Mutations in a minibinder against a bacterial DUF4160 protein

The target is a bacterial DUF4160 domain-containing protein.

Target sequence: MPTILYINGWRIYFFANESNESIHVHCQKSEKRCKYWLDKELFEIEEAHSYNMNNKDKRIVRKIIFEHFDYIVEQWEKFEERKW

Starting binder sequence: QAPAYLKRAGLSGEEERRAAAEAVEALEREAPEGARLLKEAGSREEVRRIFQVLEVTFEDMIERASGGERRRYERVKARIQAAIEAINRQ

Predicted complex (target, then binder):
């Protein structure tokens, strides 16, 4: 499960056994974790699920994802290509 | 006329430049550092990224605000969202 970012204690990574899915990331800090879908055409994100996170935690994660959006998309495309 | 800095940042359409300029004008009072970052942005991707981060920042400010302050922040957030939508339509 490649980690693509570590920012402010948040680990951002891809989950290796998910295929044929839209662009997404997993985020974890201590007991807090979540998954977000990324829509590169609309430049939007959508929460898939979260655990042990309040609204402030979610805003921190959303800022990280938006700040690094193009990098995450680029890394996702490389991750998908690597399966070949 | 949309400001030249937006065209230099790669916003080639008139509608997206107009919406972005209106968002920057709204930001000048409420978040001047954000407005400055947008004026200095060097690419379309940087403009989109800054607006999305600011949108989330205003969600946080709105949650903590009330009355007229909250309504001002909501208006700024709405202009940021309109700018993002106009940019995405290109």
């Amino acid at each position: 499960m490649p980690t693509i970012l570590y920012i402010n204690g948040w680990r951002i990574y891809f989950f290796a056994n998910e295929s044929n899915e839209s662009i997404h990331v997993h985020c974890q800090k201590s007991e807090k974790r979540c998954k977000y879908w990324l829509d590169k055409e609309l430049f939007e994100i959508e929460e898939a699920h979260s655990y042990n996170m309040n609204n402030k935690d979610k805003r921190i994660v959303r800022k990280i994802i938006f700040e690094h959006f193009d990098y995450i998309v680029e890394q996702w495309e490389k991750f998908e290509e690597r399966k070949w | 006329q949309a400001p030249a800095y937006l065209k230099r940042a790669g916003l080639s359409g008139e509608e997206e430049r107009r919406a972005a300029a209106e968002a920057v004008e709204a930001l000048e009072r409420e978040a001047p550092e954000g407005a400055r970052l947008l004026k200095e942005a060097g690419s379309r991707e940087e403009v989109r990224r800054i607006f999305q981060v600011l949108e989330v920042t205003f969600e946080d400010m709105i949650e903590r605000a009330s009355g007229g302050e909250r309504r001002r922040y909501e208006r700024v957030k709405a202009r940021i969202q309109a700018a993002i939508e106009a940019i995405n339509r290109q």

All structures here are modeled, and every verdict on binding is a prediction drawn from those models, not a measurement.

1. Would the binder mutation D60->E disrupt binding to the target? Yes, binding is predicted to weaken. In the starting design, our first incumbent (the best design so far), D60 on helix 4 lies against target R59 and forms a salt bridge with it. Glutamate keeps the charge but is a carbon longer, and the design has no reliable bound pose. Negative charge alone seems insufficient here.

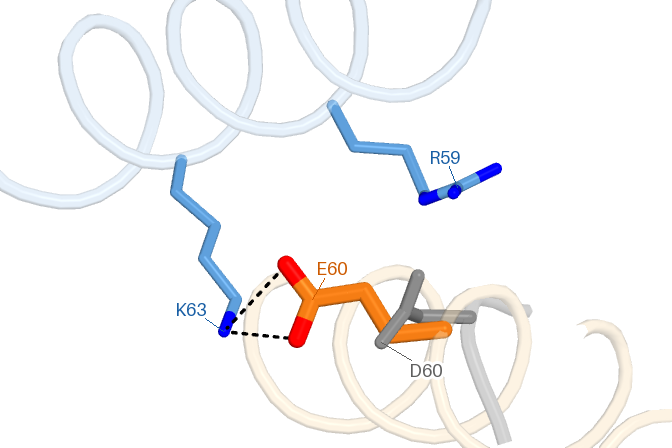
D60->E, with the old side chain in gray, the new one in orange, and target R59 and K63 in blue. The close-ups each come from a single predicted structure, whose polar contacts are dashed; a bond that most other predictions lack is treated as absent in the text.

2. Is the design with Q52->L, T57->N and E63->Q worse at binding than the incumbent? Yes, it is predicted to be worse. On the incumbent's helix 4, Q52 hydrogen-bonds to the backbone of target F43 and rests against F43 and F66, T57 grazes target K63, and E63 pairs with target R59. Leucine cannot make that hydrogen bond and glutamine cannot make the salt bridge, but the design cannot be placed confidently, and no single mutation can be blamed.

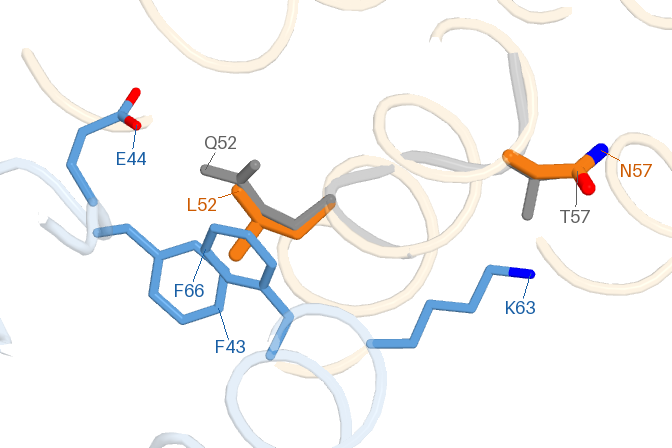
Q52->L and T57->N laid onto the incumbent's pose, near target F43, E44, K63 and F66.

3. Does the binder bind the target better with E63->G? No, predicted binding is worse. Glycine removes the side chain that forms a salt bridge with target R59, and it also tends to destabilize helices. Either effect could contribute, though the model gives no dependable pose to check.

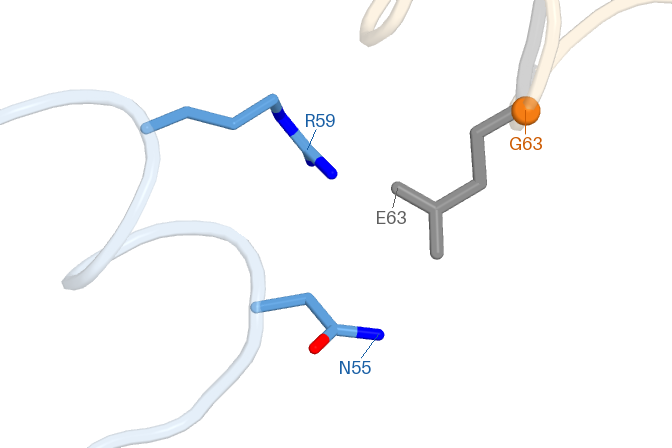
E63->G laid onto the incumbent's pose, near target N55 and R59.

4. Would D60->Q, E63->Y and N88->R together disrupt binding? Yes, the model expects weaker binding. Binder D60 and E63 both give up the charge that pairs them with target R59. On helix 5, arginine replaces an asparagine that touches target L42 and hydrogen-bonds to its backbone. The new pose is uncertain, and the effects of the three mutations cannot be separated.

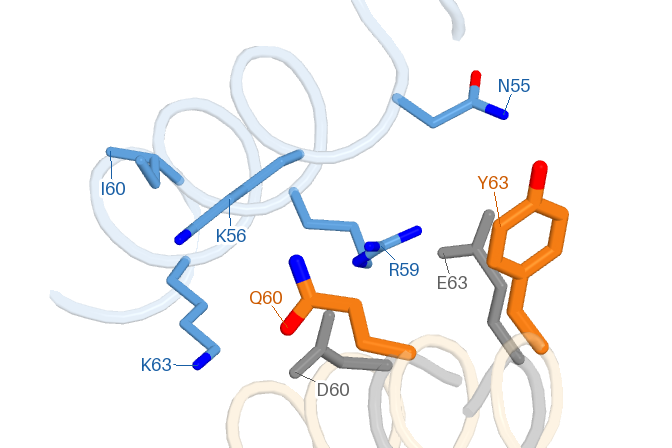
D60->Q and E63->Y laid onto the incumbent's pose, near target N55, K56, R59, I60 and K63.

5. Is the E63->D design worse at binding than the incumbent? Yes, it is computed to be worse. Aspartate keeps the negative charge on a shorter side chain, which may be poorly placed to pair with target R59 as glutamate does. That is only an inference, since no convincing pose emerges. The starting design remains the incumbent.

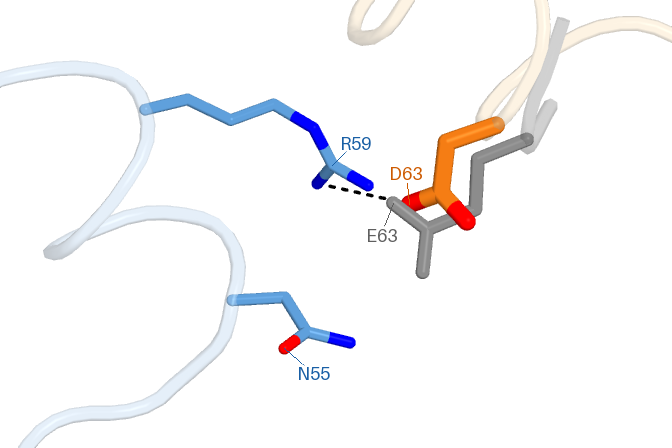
E63->D beside target N55 and R59.

6. Does the binder bind the target better with E45->R? Yes, predicted binding is far better. E45, on helix 4, only brushes target D70, another acid. Arginine forms a salt bridge with D70 and lays its long side chain against target F43, while binder R48 gains a hydrogen bond to the backbone of target L42. Complementary charge and added packing probably explain the gain. This design becomes the incumbent.

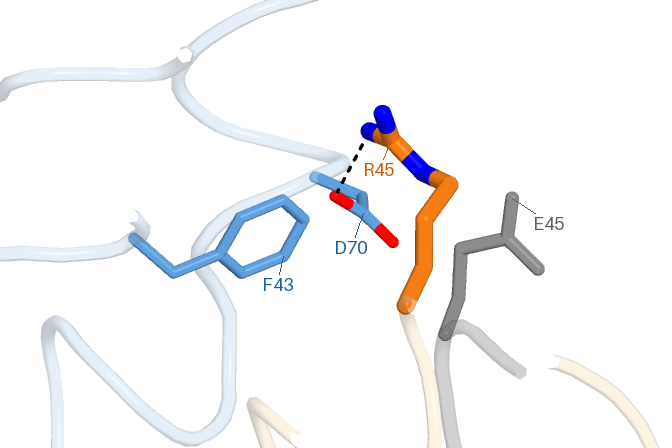
E45->R beside target F43 and D70.

7. Would V56->W disrupt binding to the target? Yes, binding is predicted to suffer badly. Binder V56, on helix 4, nestles among target R59, R62, K63 and F66, where an aromatic ring and the hydrocarbon stems of basic side chains suit a small nonpolar residue. Tryptophan is probably too large for this space, and the model cannot settle on a pose for it.

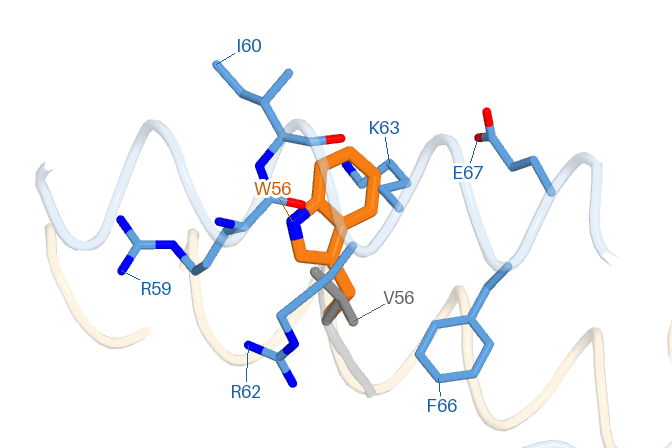
V56->W laid onto the incumbent's pose, among target R59, R62, K63 and F66.

8. Is the V53->N design worse at binding than the incumbent? Yes, far worse in the prediction. V53, about a helical turn from binder V56, presses against target F66 and E67. Asparagine is similar in size but polar, so it may be costly to bury beside the phenylalanine ring. There is no trustworthy pose to confirm this.

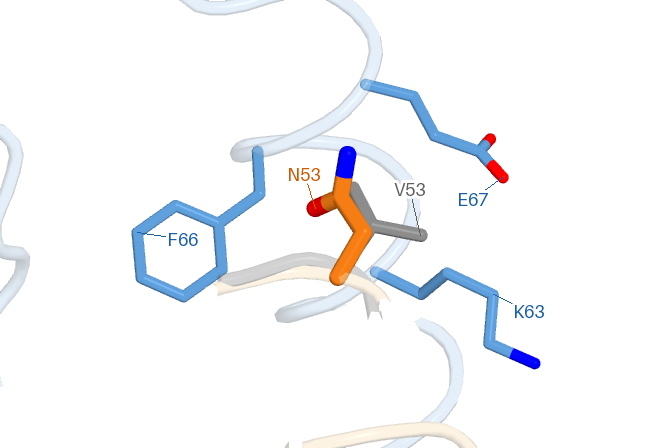
V53->N laid onto the incumbent's pose, near target K63, F66 and E67.

9. Does the binder bind the target better with E55->K? Yes, modeled binding is far better. This helix 4 mutation trades a salt bridge with target R62 for a positive charge close to that arginine, which would normally be unfavorable. Meanwhile, target E44 gains a hydrogen bond from binder Q52 and loses one from binder N88. These contacts do not explain so large a gain. The design becomes the incumbent, carrying R45 and K55.

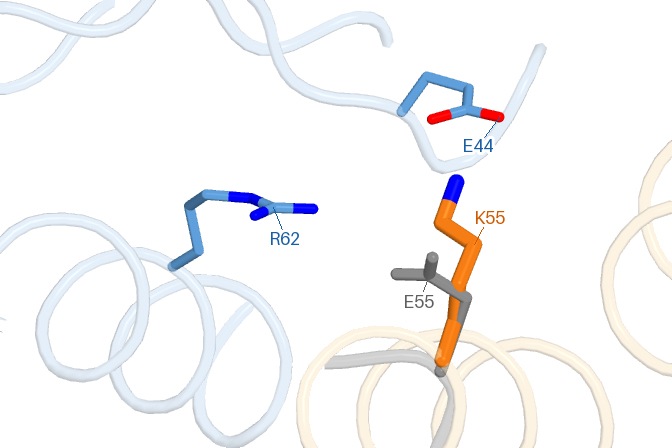
E55->K beside target E44 and R62.

10. Would N88->V disrupt binding to the target? Yes, predicted binding weakens. Valine still touches target L42, but its side chain cannot hydrogen-bond to that residue's backbone, and binder R48 loses its bond to the backbone of target E41. Binder K55 exchanges its closeness to target R62 for a salt bridge with target E44, which apparently does not make up for the losses.

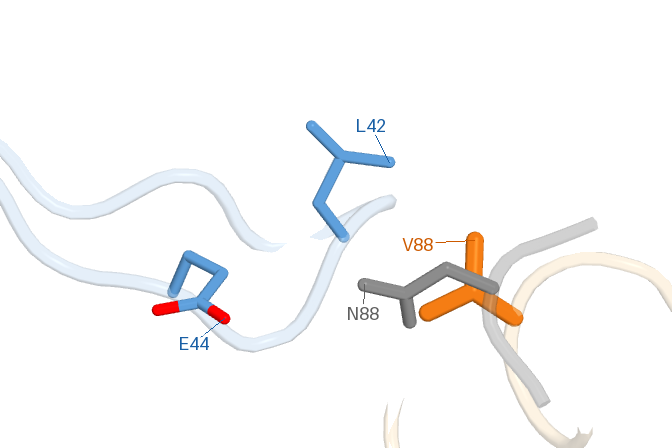
N88->V beside target L42 and E44.

11. Is the R49->N design worse at binding than the incumbent? Yes, it is predicted to be far worse. R49 on helix 4 lies against target F43 and E67. The shorter asparagine keeps F43 and hydrogen-bonds to target D70, but loses E67. Binder R45 comes away from F43, and binder R48 pairs with D70 while losing its bonds to the backbone of target E41 and L42. The long arginine seems to support this whole cluster.

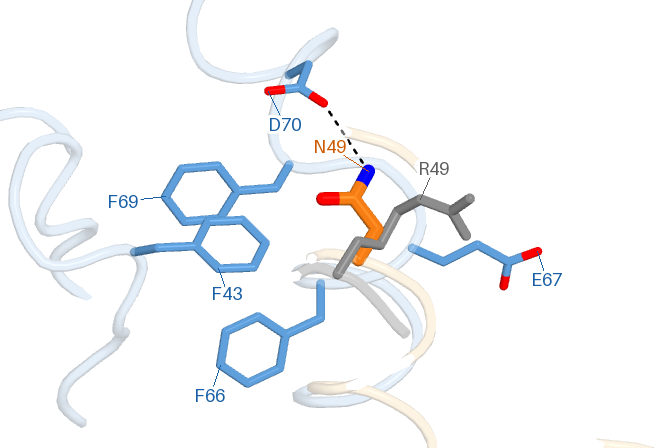
R49->N among target F43, F66, E67, F69 and D70.

12. Does the binder bind the target better with R45->K? No, predicted binding is about the same. Arginine packs against target F43 and D70 and forms a salt bridge with the latter, whereas lysine only skims both. The lost contacts do not account for the tie; perhaps a positive charge near D70 matters more than exact fit. The incumbent keeps R45.

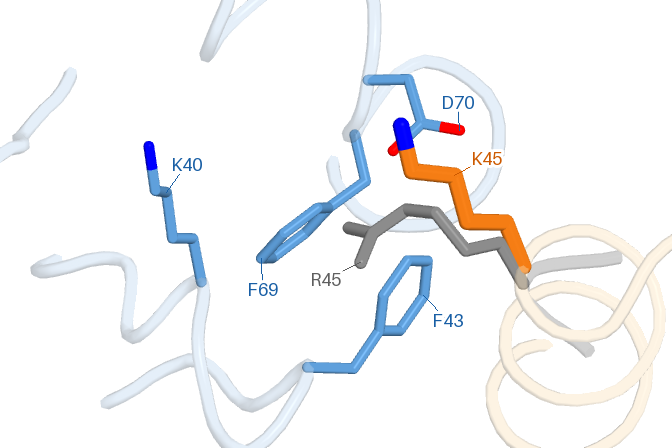
R45->K near target K40, F43, F69 and D70.

13. Would R48->M, T57->D and E63->S together disrupt binding? No, they are predicted to enhance it. All lie on helix 4. M48 keeps the packing against target F43 but gives up arginine's bonds to the backbone of target E41 and L42. D57 turns a glancing contact with target K63 into a salt bridge, and S63 holds target R59 by a hydrogen bond instead of a salt bridge. Binder R45 gains a bond to the backbone of target K40, while binder V56 loses its packing against K63. The new charge pair may help, but credit belongs to the set, and all three mutations enter the incumbent.

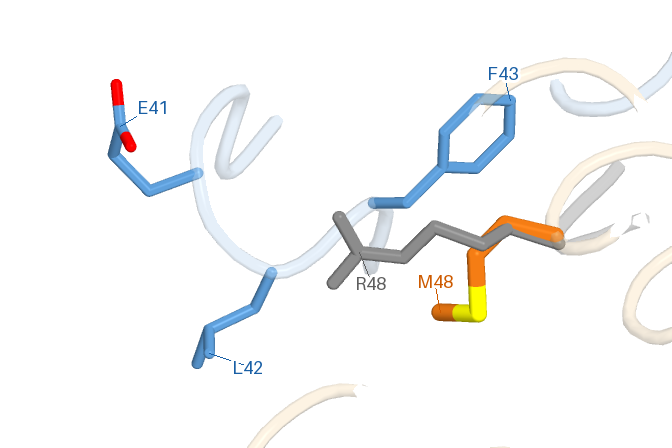
R48->M beside target E41, L42 and F43.

14. Is the D60->Q design worse at binding than the incumbent? No, the two are predicted to be comparable. Glutamine still rests against target R59 and replaces the salt bridge with a hydrogen bond. In this background, a neutral polar partner appears to be enough. The incumbent retains D60.

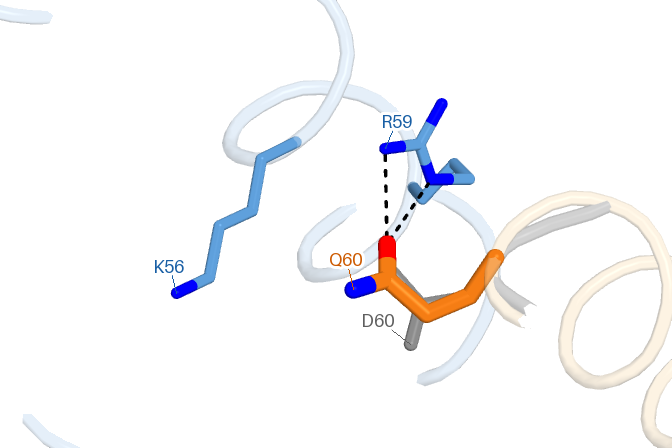
D60->Q beside target K56 and R59.

15. Does the binder bind the target better with N88->R? No, modeled binding is about the same. Unlike valine, arginine preserves the hydrogen bond to the backbone of target L42 as well as the packing. It also lies against target E44 and forms a salt bridge with it, but binder Q52 loses its own bond to E44, so the changes may cancel. N88 stays.

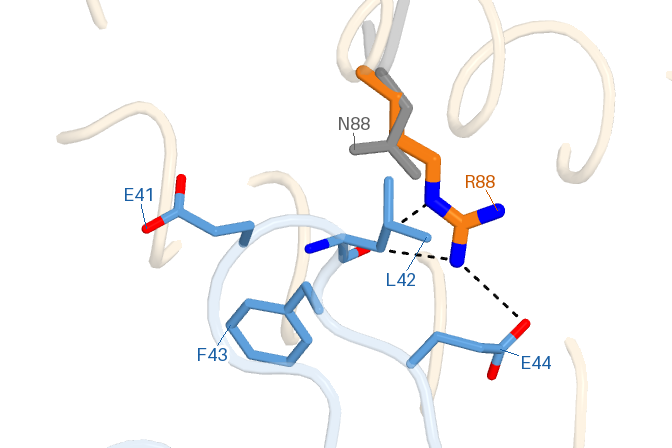
N88->R near target E41, L42, F43 and E44.

16. Would R75->E disrupt binding to the target? No, predicted binding looks undisturbed. Neither residue at this helix 5 position makes a lasting contact with the target, which is probably why reversing the charge matters so little. The mutation is not carried forward.

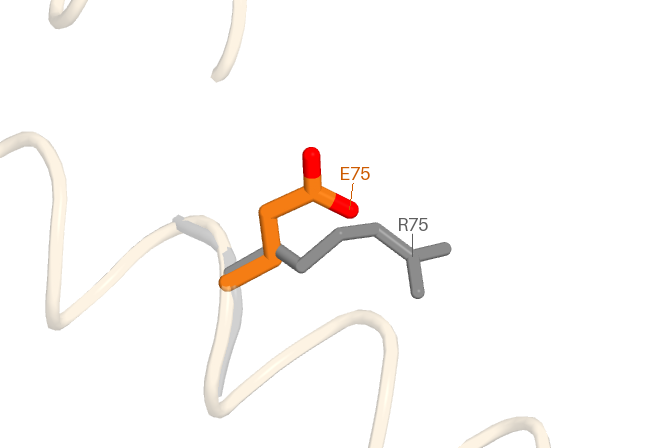
R75->E, with no target residue near enough to be drawn.

17. Is the K55->E design worse at binding than the incumbent? No, they are computed to be comparable. Glutamate restores the salt bridge with target R62, and the hydrogen bond to target E44 passes from binder Q52 back to binder N88. The opposite mutation gives a large predicted gain in design 9, so the effect may depend on the surrounding sequence; the contacts leave the difference unexplained. K55 stays.

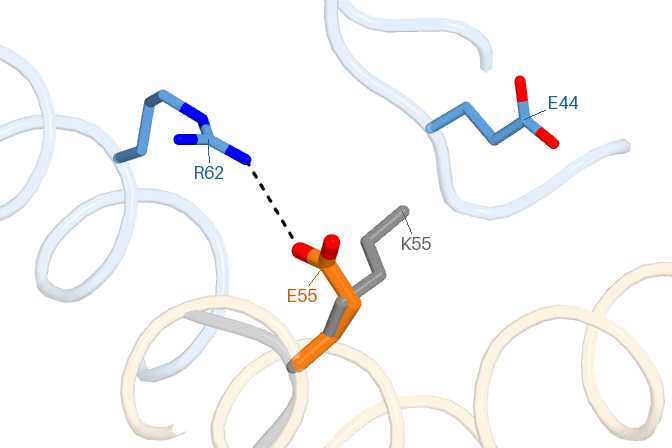
K55->E beside target E44 and R62.

18. Does the binder bind the target better with D57->N, E59->L and D60->Y? No, predicted binding is far worse. Helix 4 loses its salt bridges to target K63, R62 and R59. N57 now hydrogen-bonds to target R59, L59 finds no steady partner, and Y60 lies against target N55, K56 and R59. Binder V53 comes off target F66 and E67, and binder R45 loses its bond to target K40. Binder R49 and K55 gain salt bridges to target D70 and E44 respectively, and binder V56 regains target K63, seemingly without compensating. Removing the acids together probably shifts the helix, though no mutation is isolated.

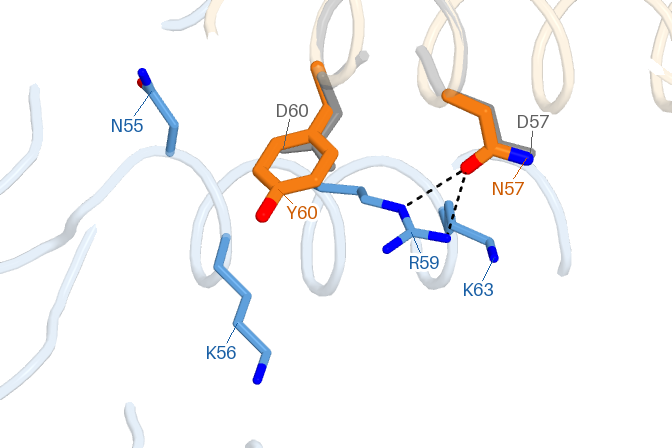
D60->Y and D57->N, with the incumbent laid onto the new pose, near target N55, K56, R59 and K63.

Design 13 is the best overall. It carries E45->R, R48->M, E55->K, T57->D and E63->S, has a confidently modeled interface, and is predicted to bind far better than the starting design.

Final binder sequence: QAPAYLKRAGLSGEEERRAAAEAVEALEREAPEGARLLKEAGSRREVMRIFQVLKVDFEDMISRASGGERRRYERVKARIQAAIEAINRQ

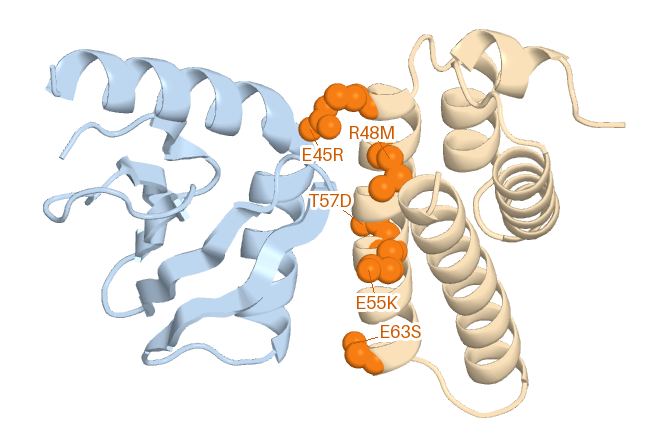
The final complex, with the target in pale blue, the binder in pale orange, and side chains that differ from the start as orange spheres.

The predictions favor a binder whose helix 4 matches three neighboring patches of the target. Around target F43, E67 and D70, they favor arginine or lysine at binder position 45, a long side chain such as methionine at 48, and arginine over asparagine at 49. Around target F66, they favor compact nonpolar residues at binder positions 53 and 56, alongside Q52, which bonds to the backbone of target F43.

Facing the basic patch of target R59, R62 and K63, they favor a mostly acidic surface at binder positions 57, 59 and 60. Glutamine is tolerated at 60 in the best design, and serine serves at 63 with its companion mutations. On helix 5, position 88 fares best with a side chain that can hydrogen-bond to the backbone of target L42. Binder positions 55 and 75 accept either charge in the final background.

The predictions argue against an acid at binder position 45, asparagine at 53, a bulky ring at 56, valine at 88, and replacing the acids at 57, 59 and 60 together. In the starting background they also disfavor glycine at 63 and even the conservative D60->E and E63->D, which suggests that reach matters as well as charge.